# Designing a minibinder against a Myxococcia CBS domain protein

A phenylalanine, set between an arginine and a lysine on one helix, marks this site on a CBS domain-containing protein from Myxococcia. Neighboring loops add more aromatic rings and several acidic side chains. The binder has 74 residues and meets the site with two helices.

Target: MTPVLVRHIMSSPVVTFFAEQTLPHAEDVMRFKHHRHLPVIDDDNRLVGLITHRDLLRAQPSTLIGLSESERRARQADVRVDQIMERQIWTVGLETLASVAGCTLLDHKYGCLPVVDDDRRLVGIVTERDYLRFAIKMLQLHDPDGVMPT

Starting binder: HMTGEERAAEKVRLRKKLARLGKEYGTVAFLFGQYLKELVEDGDETAIPRLKQAIKDMENLAAQMKEVIEKLAQ

In silico complex, binder last:
Amino acid sequence: MTPVLVRHIMSSPVVTFFAEQTLPHAEDVMRFKHHRHLPVIDDDNRLVGLITHRDLLRAQPSTLIGLSESERRARQADVRVDQIMERQIWTVGLETLASVAGCTLLDHKYGCLPVVDDDRRLVGIVTERDYLRFAIKMLQLHDPDGVMPT
Amino acid sequence: HMTGEERAAEKVRLRKKLARLGKEYGTVAFLFGQYLKELVEDGDETAIPRLKQAIKDMENLAAQMKEVIEKLAQ
């Protein structure tokens, strides 16, 4: 029996950010690409942080509540990603068992695990959606013929 | 002033910086396209300040990339 590994189910390529980029840009990329997480990398493609939608919400000072979106964005235009990103990041490797990574995802509140190689370079991300996609594919293999969409 | 080894190390750093700046430019260009779509297709005029800022950001990134390229050419 051949085990299923993280590299078999992970998402790649990954949309990433750099520390110098701004909060409004990160918000807009998450909105337009429908992502709830953005890994942050350095010039060597090494993982240095992670921004989640939850982190963006927690970065809203109470003094900004009640402002229009335009006013809020104007006050936050120079806030850098490295000022809000999570630095204590759970990661997995390419050869990590998919079952182990899945258990880790269930224990975490963020719903994603960045995948790094031996040099700590970001090579992918694994999310709950990747497991759902994998599970759907496995269910379809056992479906009667003629159920699959063309 | 610089040794051959120091120049080679500086060129490596400059190439990595150029790659980063190019990726940042690509992000801003993507956002510009999305804001433009919101203005043209949805009539959302709140996109106009974002379009202006995206243009300014791309100009700044282009200036930085030009500077790095000139240093690499030395």

Nothing here is tested at the bench: all structures and effects on binding are computed predictions. Each variant is built on and compared with the incumbent, the best design so far. Residues belong to the binder unless marked as the target's.

## Glu34 and Arg53

With glutamate in place of Gln34 and arginine in place of Gln53, the variant ranks higher and becomes the incumbent. Position 34, on the first helix, still rests against target Phe32. On the second helix, Gln53 has no lasting contact, whereas arginine forms a salt bridge with target Asp78 and a hydrogen bond to the backbone of target Ala77. These bonds plausibly outweigh Arg50's lost packing against target Arg73, though neither change is tested alone.

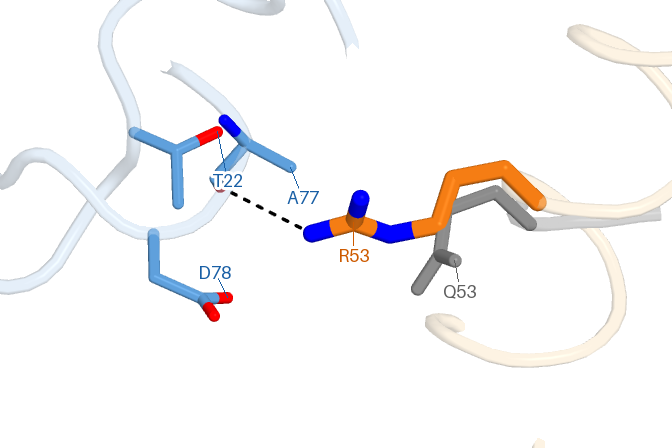
Arginine in place of Gln53 near target Thr22, Ala77 and Asp78, with the old side chain gray, the new one orange and target residues blue. The close-ups each come from a single predicted structure, whose polar contacts are dashed; the text counts only contacts that most of the models share.

## Arg16, Arg23, Glu30 and Phe34

Arginine in place of both Lys16 and Lys23, glutamate in place of Phe30 and phenylalanine in place of Glu34 are together expected to hurt. Positions 23 and 34 keep their contacts. Glu30 pairs with target Lys33 but gives up the ring's packing against that lysine and target Phe32. Arg16 still bridges to target Asp44 without lying against it, and Arg53 loses its salt bridge. The new ion pair may be poor compensation for so much lost contact.

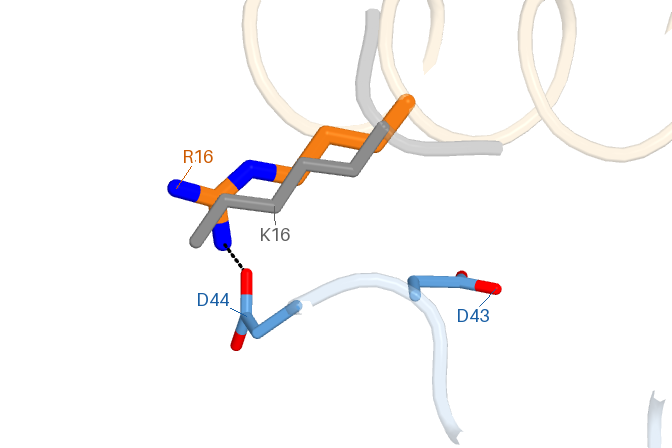
Arginine in place of Lys16, with target Asp43 and Asp44.

## Leu23 and Asn34

This variant, with leucine in place of Lys23 and asparagine in place of Glu34, is inferior by the score. The new side chains still touch target Phe18 and Phe32, respectively. The visible losses lie elsewhere: Lys16's packing against target Asp44 and Arg53's bridge to target Asp78.

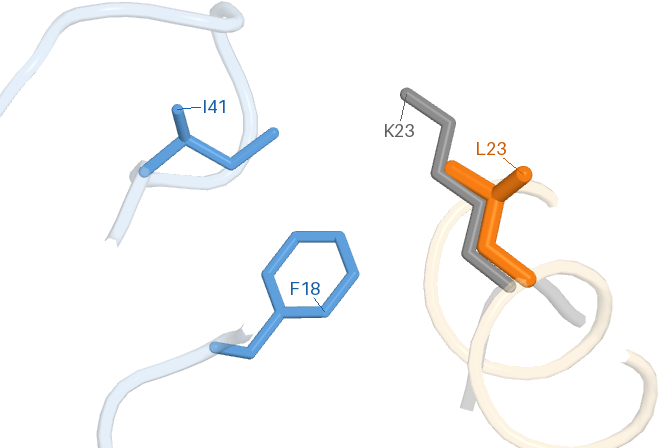
Leucine in place of Lys23, with target Phe18 and Ile41.

## Leu20, Val23, Ile50 and Leu53

Leucine in place of both Arg20 and Arg53, valine in place of Lys23 and isoleucine in place of Arg50 send the design far lower in rank. No reliable placement on the target emerges. Four positive charges vanish, including those that pair with target Glu20, Asp43 and Asp78, and hydrocarbon side chains cannot replace those bonds.

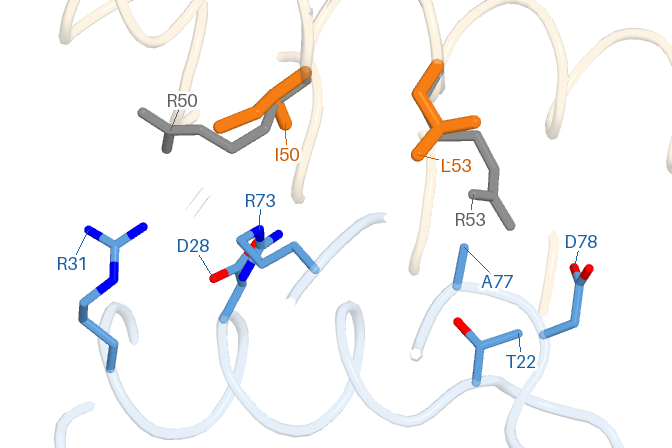
Leucine in place of Arg53 and isoleucine in place of Arg50, overlaid on the incumbent's pose near target Asp28, Arg31, Arg73 and Asp78.

## Tyr16 and Tyr38

Tyrosine in place of both Lys16 and Glu38 is expected to hurt badly. The binder's position becomes uncertain. The old residues bridge to target Asp44 and Arg31 from opposite ends of the first helix's contact strip. Lost charge or added bulk could be responsible.

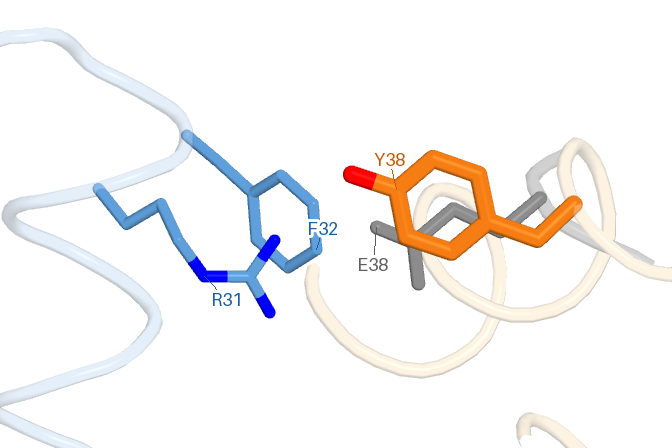
Tyrosine in place of Glu38, overlaid on the incumbent's pose beside target Arg31 and Phe32.

## Ile20 and Phe24

With isoleucine in place of Arg20 and phenylalanine in place of Glu24, the variant is far inferior by the score. Its docking is too uncertain to read contacts from. Removing Glu24 should ease repulsion from target Glu20, but isoleucine cannot reproduce Arg20's bridges to target Glu20 and Asp43, and the rigid ring may fit poorly.

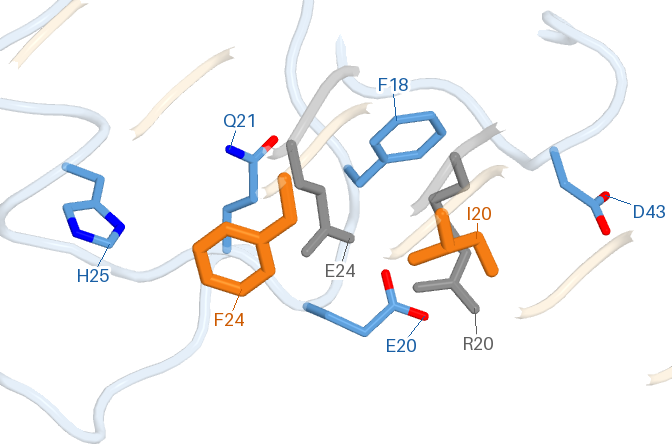
Isoleucine in place of Arg20 and phenylalanine in place of Glu24, with target Phe18, Glu20, Gln21 and Asp43.

## Glu12, Val19, Met24 and Ala49

Glutamate in place of Val12, valine in place of Ala19, methionine in place of Glu24 and alanine in place of Pro49 rank far higher, and all four are carried forward. Glu24 touches target Gln21 but puts a negative charge beside target Glu20. Neutral, flexible methionine removes that conflict and lies against both residues and target Phe18.

The other three positions make no sustained target contact, although replacing proline may steady the second helix. Met24 is the most visible explanation, but its share is not isolated.

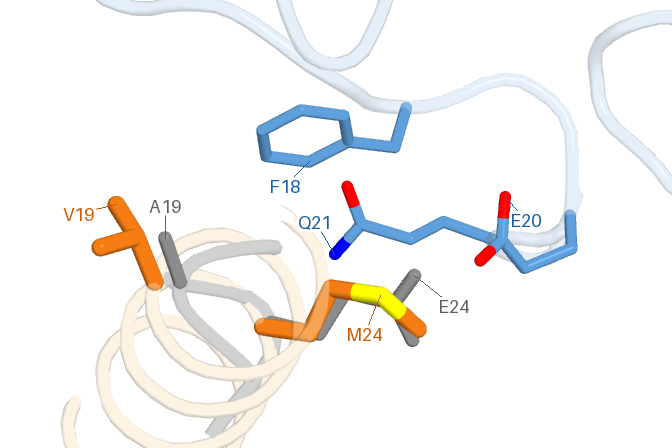
Methionine in place of Glu24 and valine in place of Ala19, with target Phe18, Glu20 and Gln21.

## Trp30 and Leu38

Tryptophan in place of Phe30 and leucine in place of Glu38 leave the ranking about level, so the incumbent stays. The larger ring adds target Val29 to its contacts with target Phe32 and Lys33, and Val28 now meets target His25. Leu38 still touches target Phe32 but cannot bridge to target Arg31. Extra packing may offset the lost ion pair.

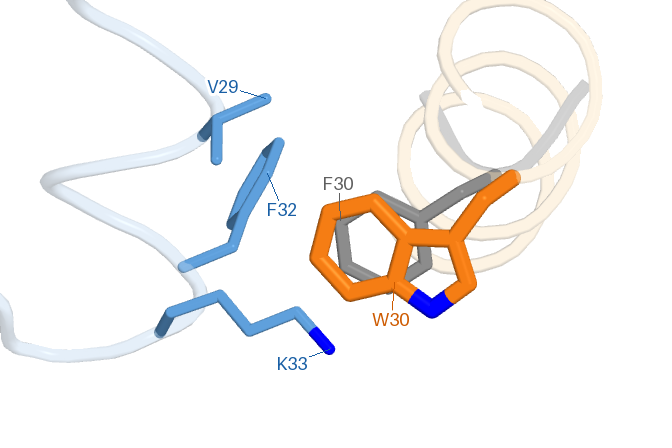
Tryptophan in place of Phe30, with target Val29, Phe32 and Lys33.

## Ile31 and Glu50

The variant with isoleucine in place of Leu31 and glutamate in place of Arg50 is superior by the score and takes over as incumbent. Ile31 keeps leucine's contacts with target His25, Asp28 and Val29 but loses target Phe32. The charge reversal at 50 turns repulsion from target Arg73 into a salt bridge, albeit near target Asp28. Tyr35 gains a hydrogen bond to target Arg73, and Val28 settles against target His25.

These gains seem to outweigh a cost at Arg53, which leaves target Ala77 and Asp78 and now sits near the like-charged target Arg73.

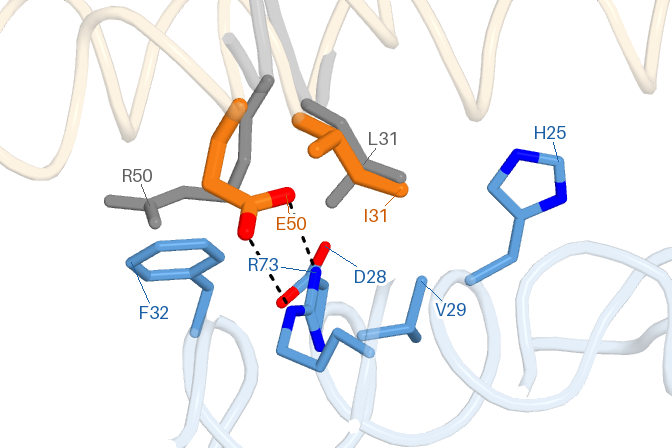
Isoleucine in place of Leu31 and glutamate in place of Arg50, with target His25, Asp28, Val29, Phe32 and Arg73.

## Gln17, Leu20, Tyr24 and Lys53

A large drop in rank follows from glutamine in place of Lys17, leucine in place of Arg20, tyrosine in place of Met24 and lysine in place of Arg53. The prediction finds no dependable arrangement. Lys17 only grazes target Asp43, so likelier causes are the loss of Arg20's salt bridges and a stiff ring where methionine fits against the target's loop.

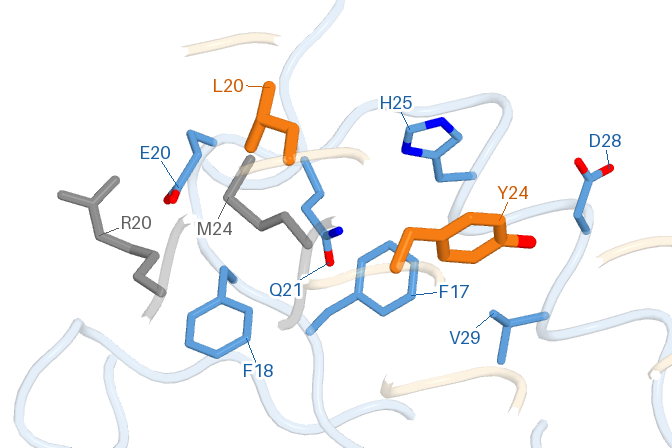
Tyrosine in place of Met24 and leucine in place of Arg20, with target Phe17, Phe18, Glu20 and Gln21.

## Gln20 and Gln53

Glutamine in place of both Arg20 and Arg53 is expected to hurt considerably. Gln20 still touches target Phe18 and hydrogen-bonds to target Glu20, but both salt bridges disappear. Gln53 has no lasting contact. Even a new bridge from Lys17 to target Glu20 does not rescue the variant, suggesting that a neutral polar group cannot stand in for Arg20.

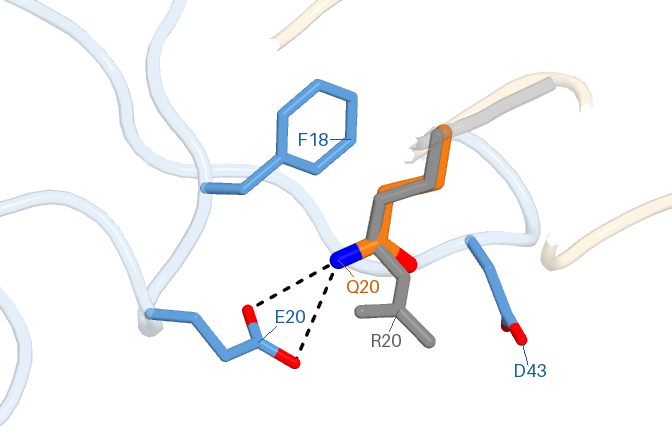
Glutamine in place of Arg20, with target Phe18, Glu20 and Asp43.

## Ser31 and Lys50

With serine in place of Ile31 and lysine in place of Glu50, the design ranks far lower. Serine hydrogen-bonds to target Asp28 but is too small to cover the patch that isoleucine occupies. Lys50 forfeits the bridge to target Arg73 and brings positive charge near target Arg31. Both changes could contribute.

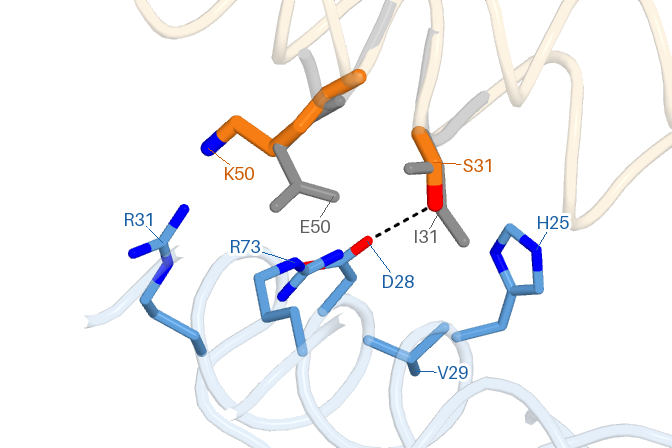
Serine in place of Ile31 and lysine in place of Glu50, with target His25, Asp28, Val29, Arg31 and Arg73.

## Asp34 and Lys53

Aspartate in place of Glu34 and lysine in place of Arg53 prove inferior by the score. Both shorter side chains keep their charge and their neighbors, target Phe32 and Arg73 respectively, so the contacts do not explain the result. Aspartate's weaker preference for helices is one possibility.

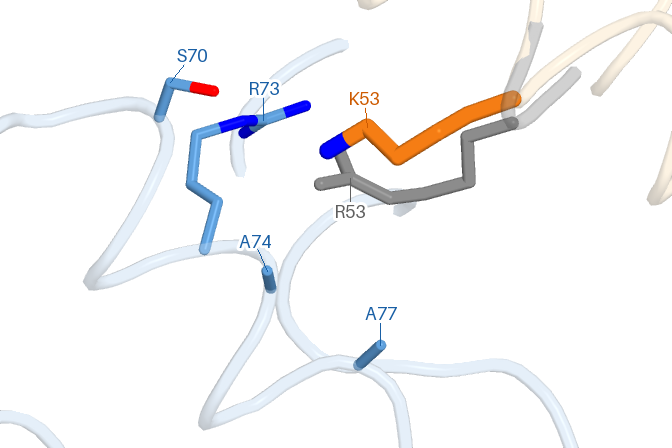
Lysine in place of Arg53, with target Ser70, Arg73, Ala74 and Ala77.

## Gln20, Leu30, Tyr49 and Lys50

Combining glutamine in place of Arg20, leucine in place of Phe30, tyrosine in place of Ala49 and lysine in place of Glu50 is expected to hurt severely. The modelled complex is unreliable. Salt bridges on both helices lose their binder partners, the ring facing target Phe32 goes, and bulk appears where alanine just brushes target Ser70. These effects cannot be separated.

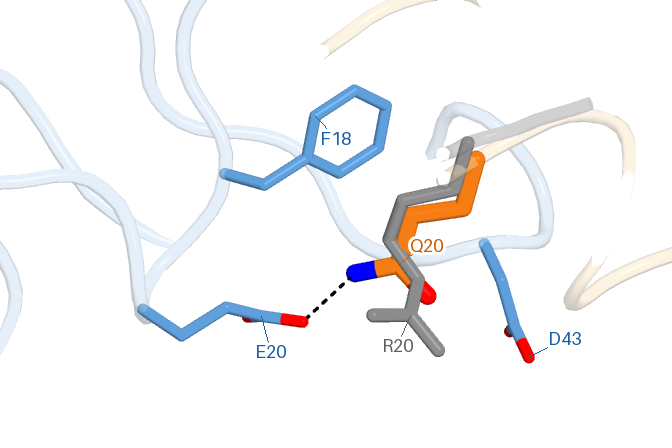
Glutamine in place of Arg20, with target Phe18, Glu20 and Asp43.

## Leu31, Met34, Arg50 and Lys53

The variant carrying leucine in place of Ile31, methionine in place of Glu34, arginine in place of Glu50 and lysine in place of Arg53 ranks lower. Leu31 regains target Phe32, which Met34 also touches, while Lys53 makes no regular contact. Arg50 again faces the positive target Arg31 and Arg73. Its predecessor's salt bridge is gone, as are Tyr35's bond to target Arg73 and Val28's contact with target His25, which may account for the decline.

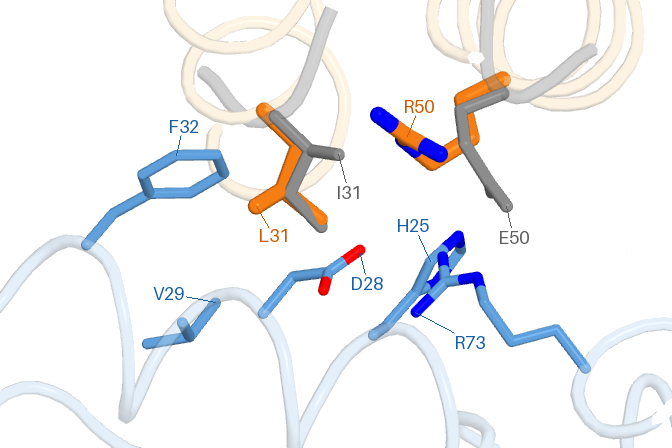
Leucine in place of Ile31 and arginine in place of Glu50, with target His25, Asp28, Val29, Phe32 and Arg73.

## Met34 and Lys53

Methionine in place of Glu34 and lysine in place of Arg53, on their own, are inferior by the score. Met34 stays against target Phe32, and Lys53 moves clear of target Arg73. Tyr35 gains a hydrogen bond to target Arg31, while Val28 loses target His25. These mixed shifts offer no clear cause, but they show that the previous decline need not come from positions 31 and 50.

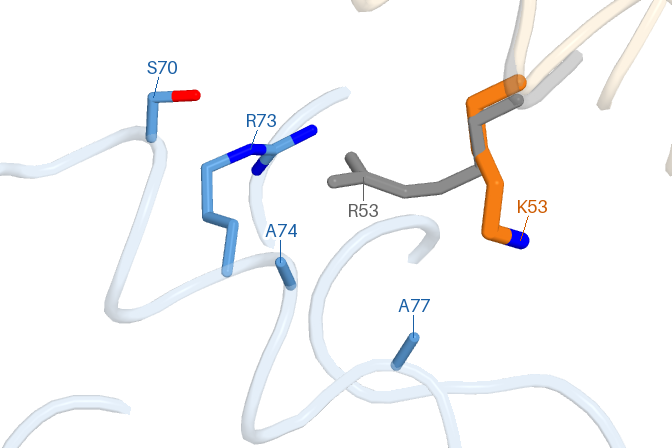
Lysine in place of Arg53, with target Ser70, Arg73, Ala74 and Ala77.

## The resulting design

The best design is the incumbent formed when Ile31 and Glu50 join the earlier Glu12, Val19, Met24, Glu34, Ala49 and Arg53. It ranks far above the start, and its interface is predicted with confidence.

Final binder: HMTGEERAAEKERLRKKLVRLGKMYGTVAFIFGEYLKELVEDGDETAIAELKRAIKDMENLAAQMKEVIEKLAQ

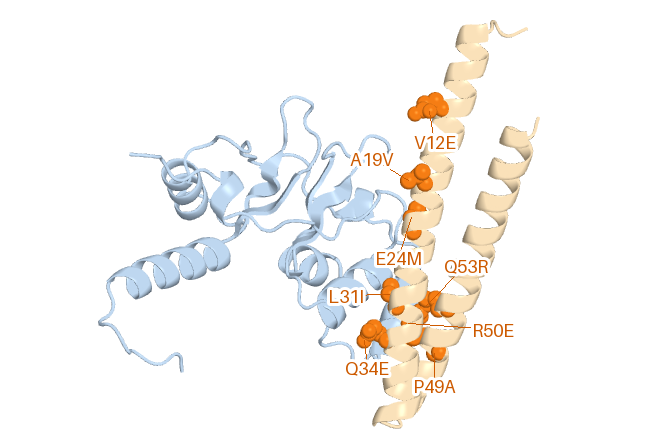
The whole final complex, with the target pale blue, the binder pale orange and side chains that differ from the start as orange spheres.

## What this target wants

The predictions favor positive charge facing the target's acidic loops: Arg20 for target Glu20 and Asp43, and Lys16 for target Asp44. Every variant lacking Arg20 ranks far lower, though each carries other changes too. Nearby, flexible, neutral Met24 suits the surface around target Phe18. Glutamate there is disfavored, and aromatic rings appear only in much poorer variants.

Along the target's helix, the predictions favor an aromatic residue at 30, a sizeable hydrophobic one at 31 and Tyr35 bonding to target Asp28 and Arg73. Glu38 and Glu50 complement target Arg31 and Arg73, although the bridge at 38 appears dispensable when accompanied by Trp30. Asp57 hydrogen-bonds to target His25 but is never varied. Glu34 and Arg53 are worth keeping, even though their contacts do not explain why.

The changes to avoid are removing the charge at 20, putting a positive charge at 50, and trading hydrophobic packing at 30 or 31 for a single polar bond.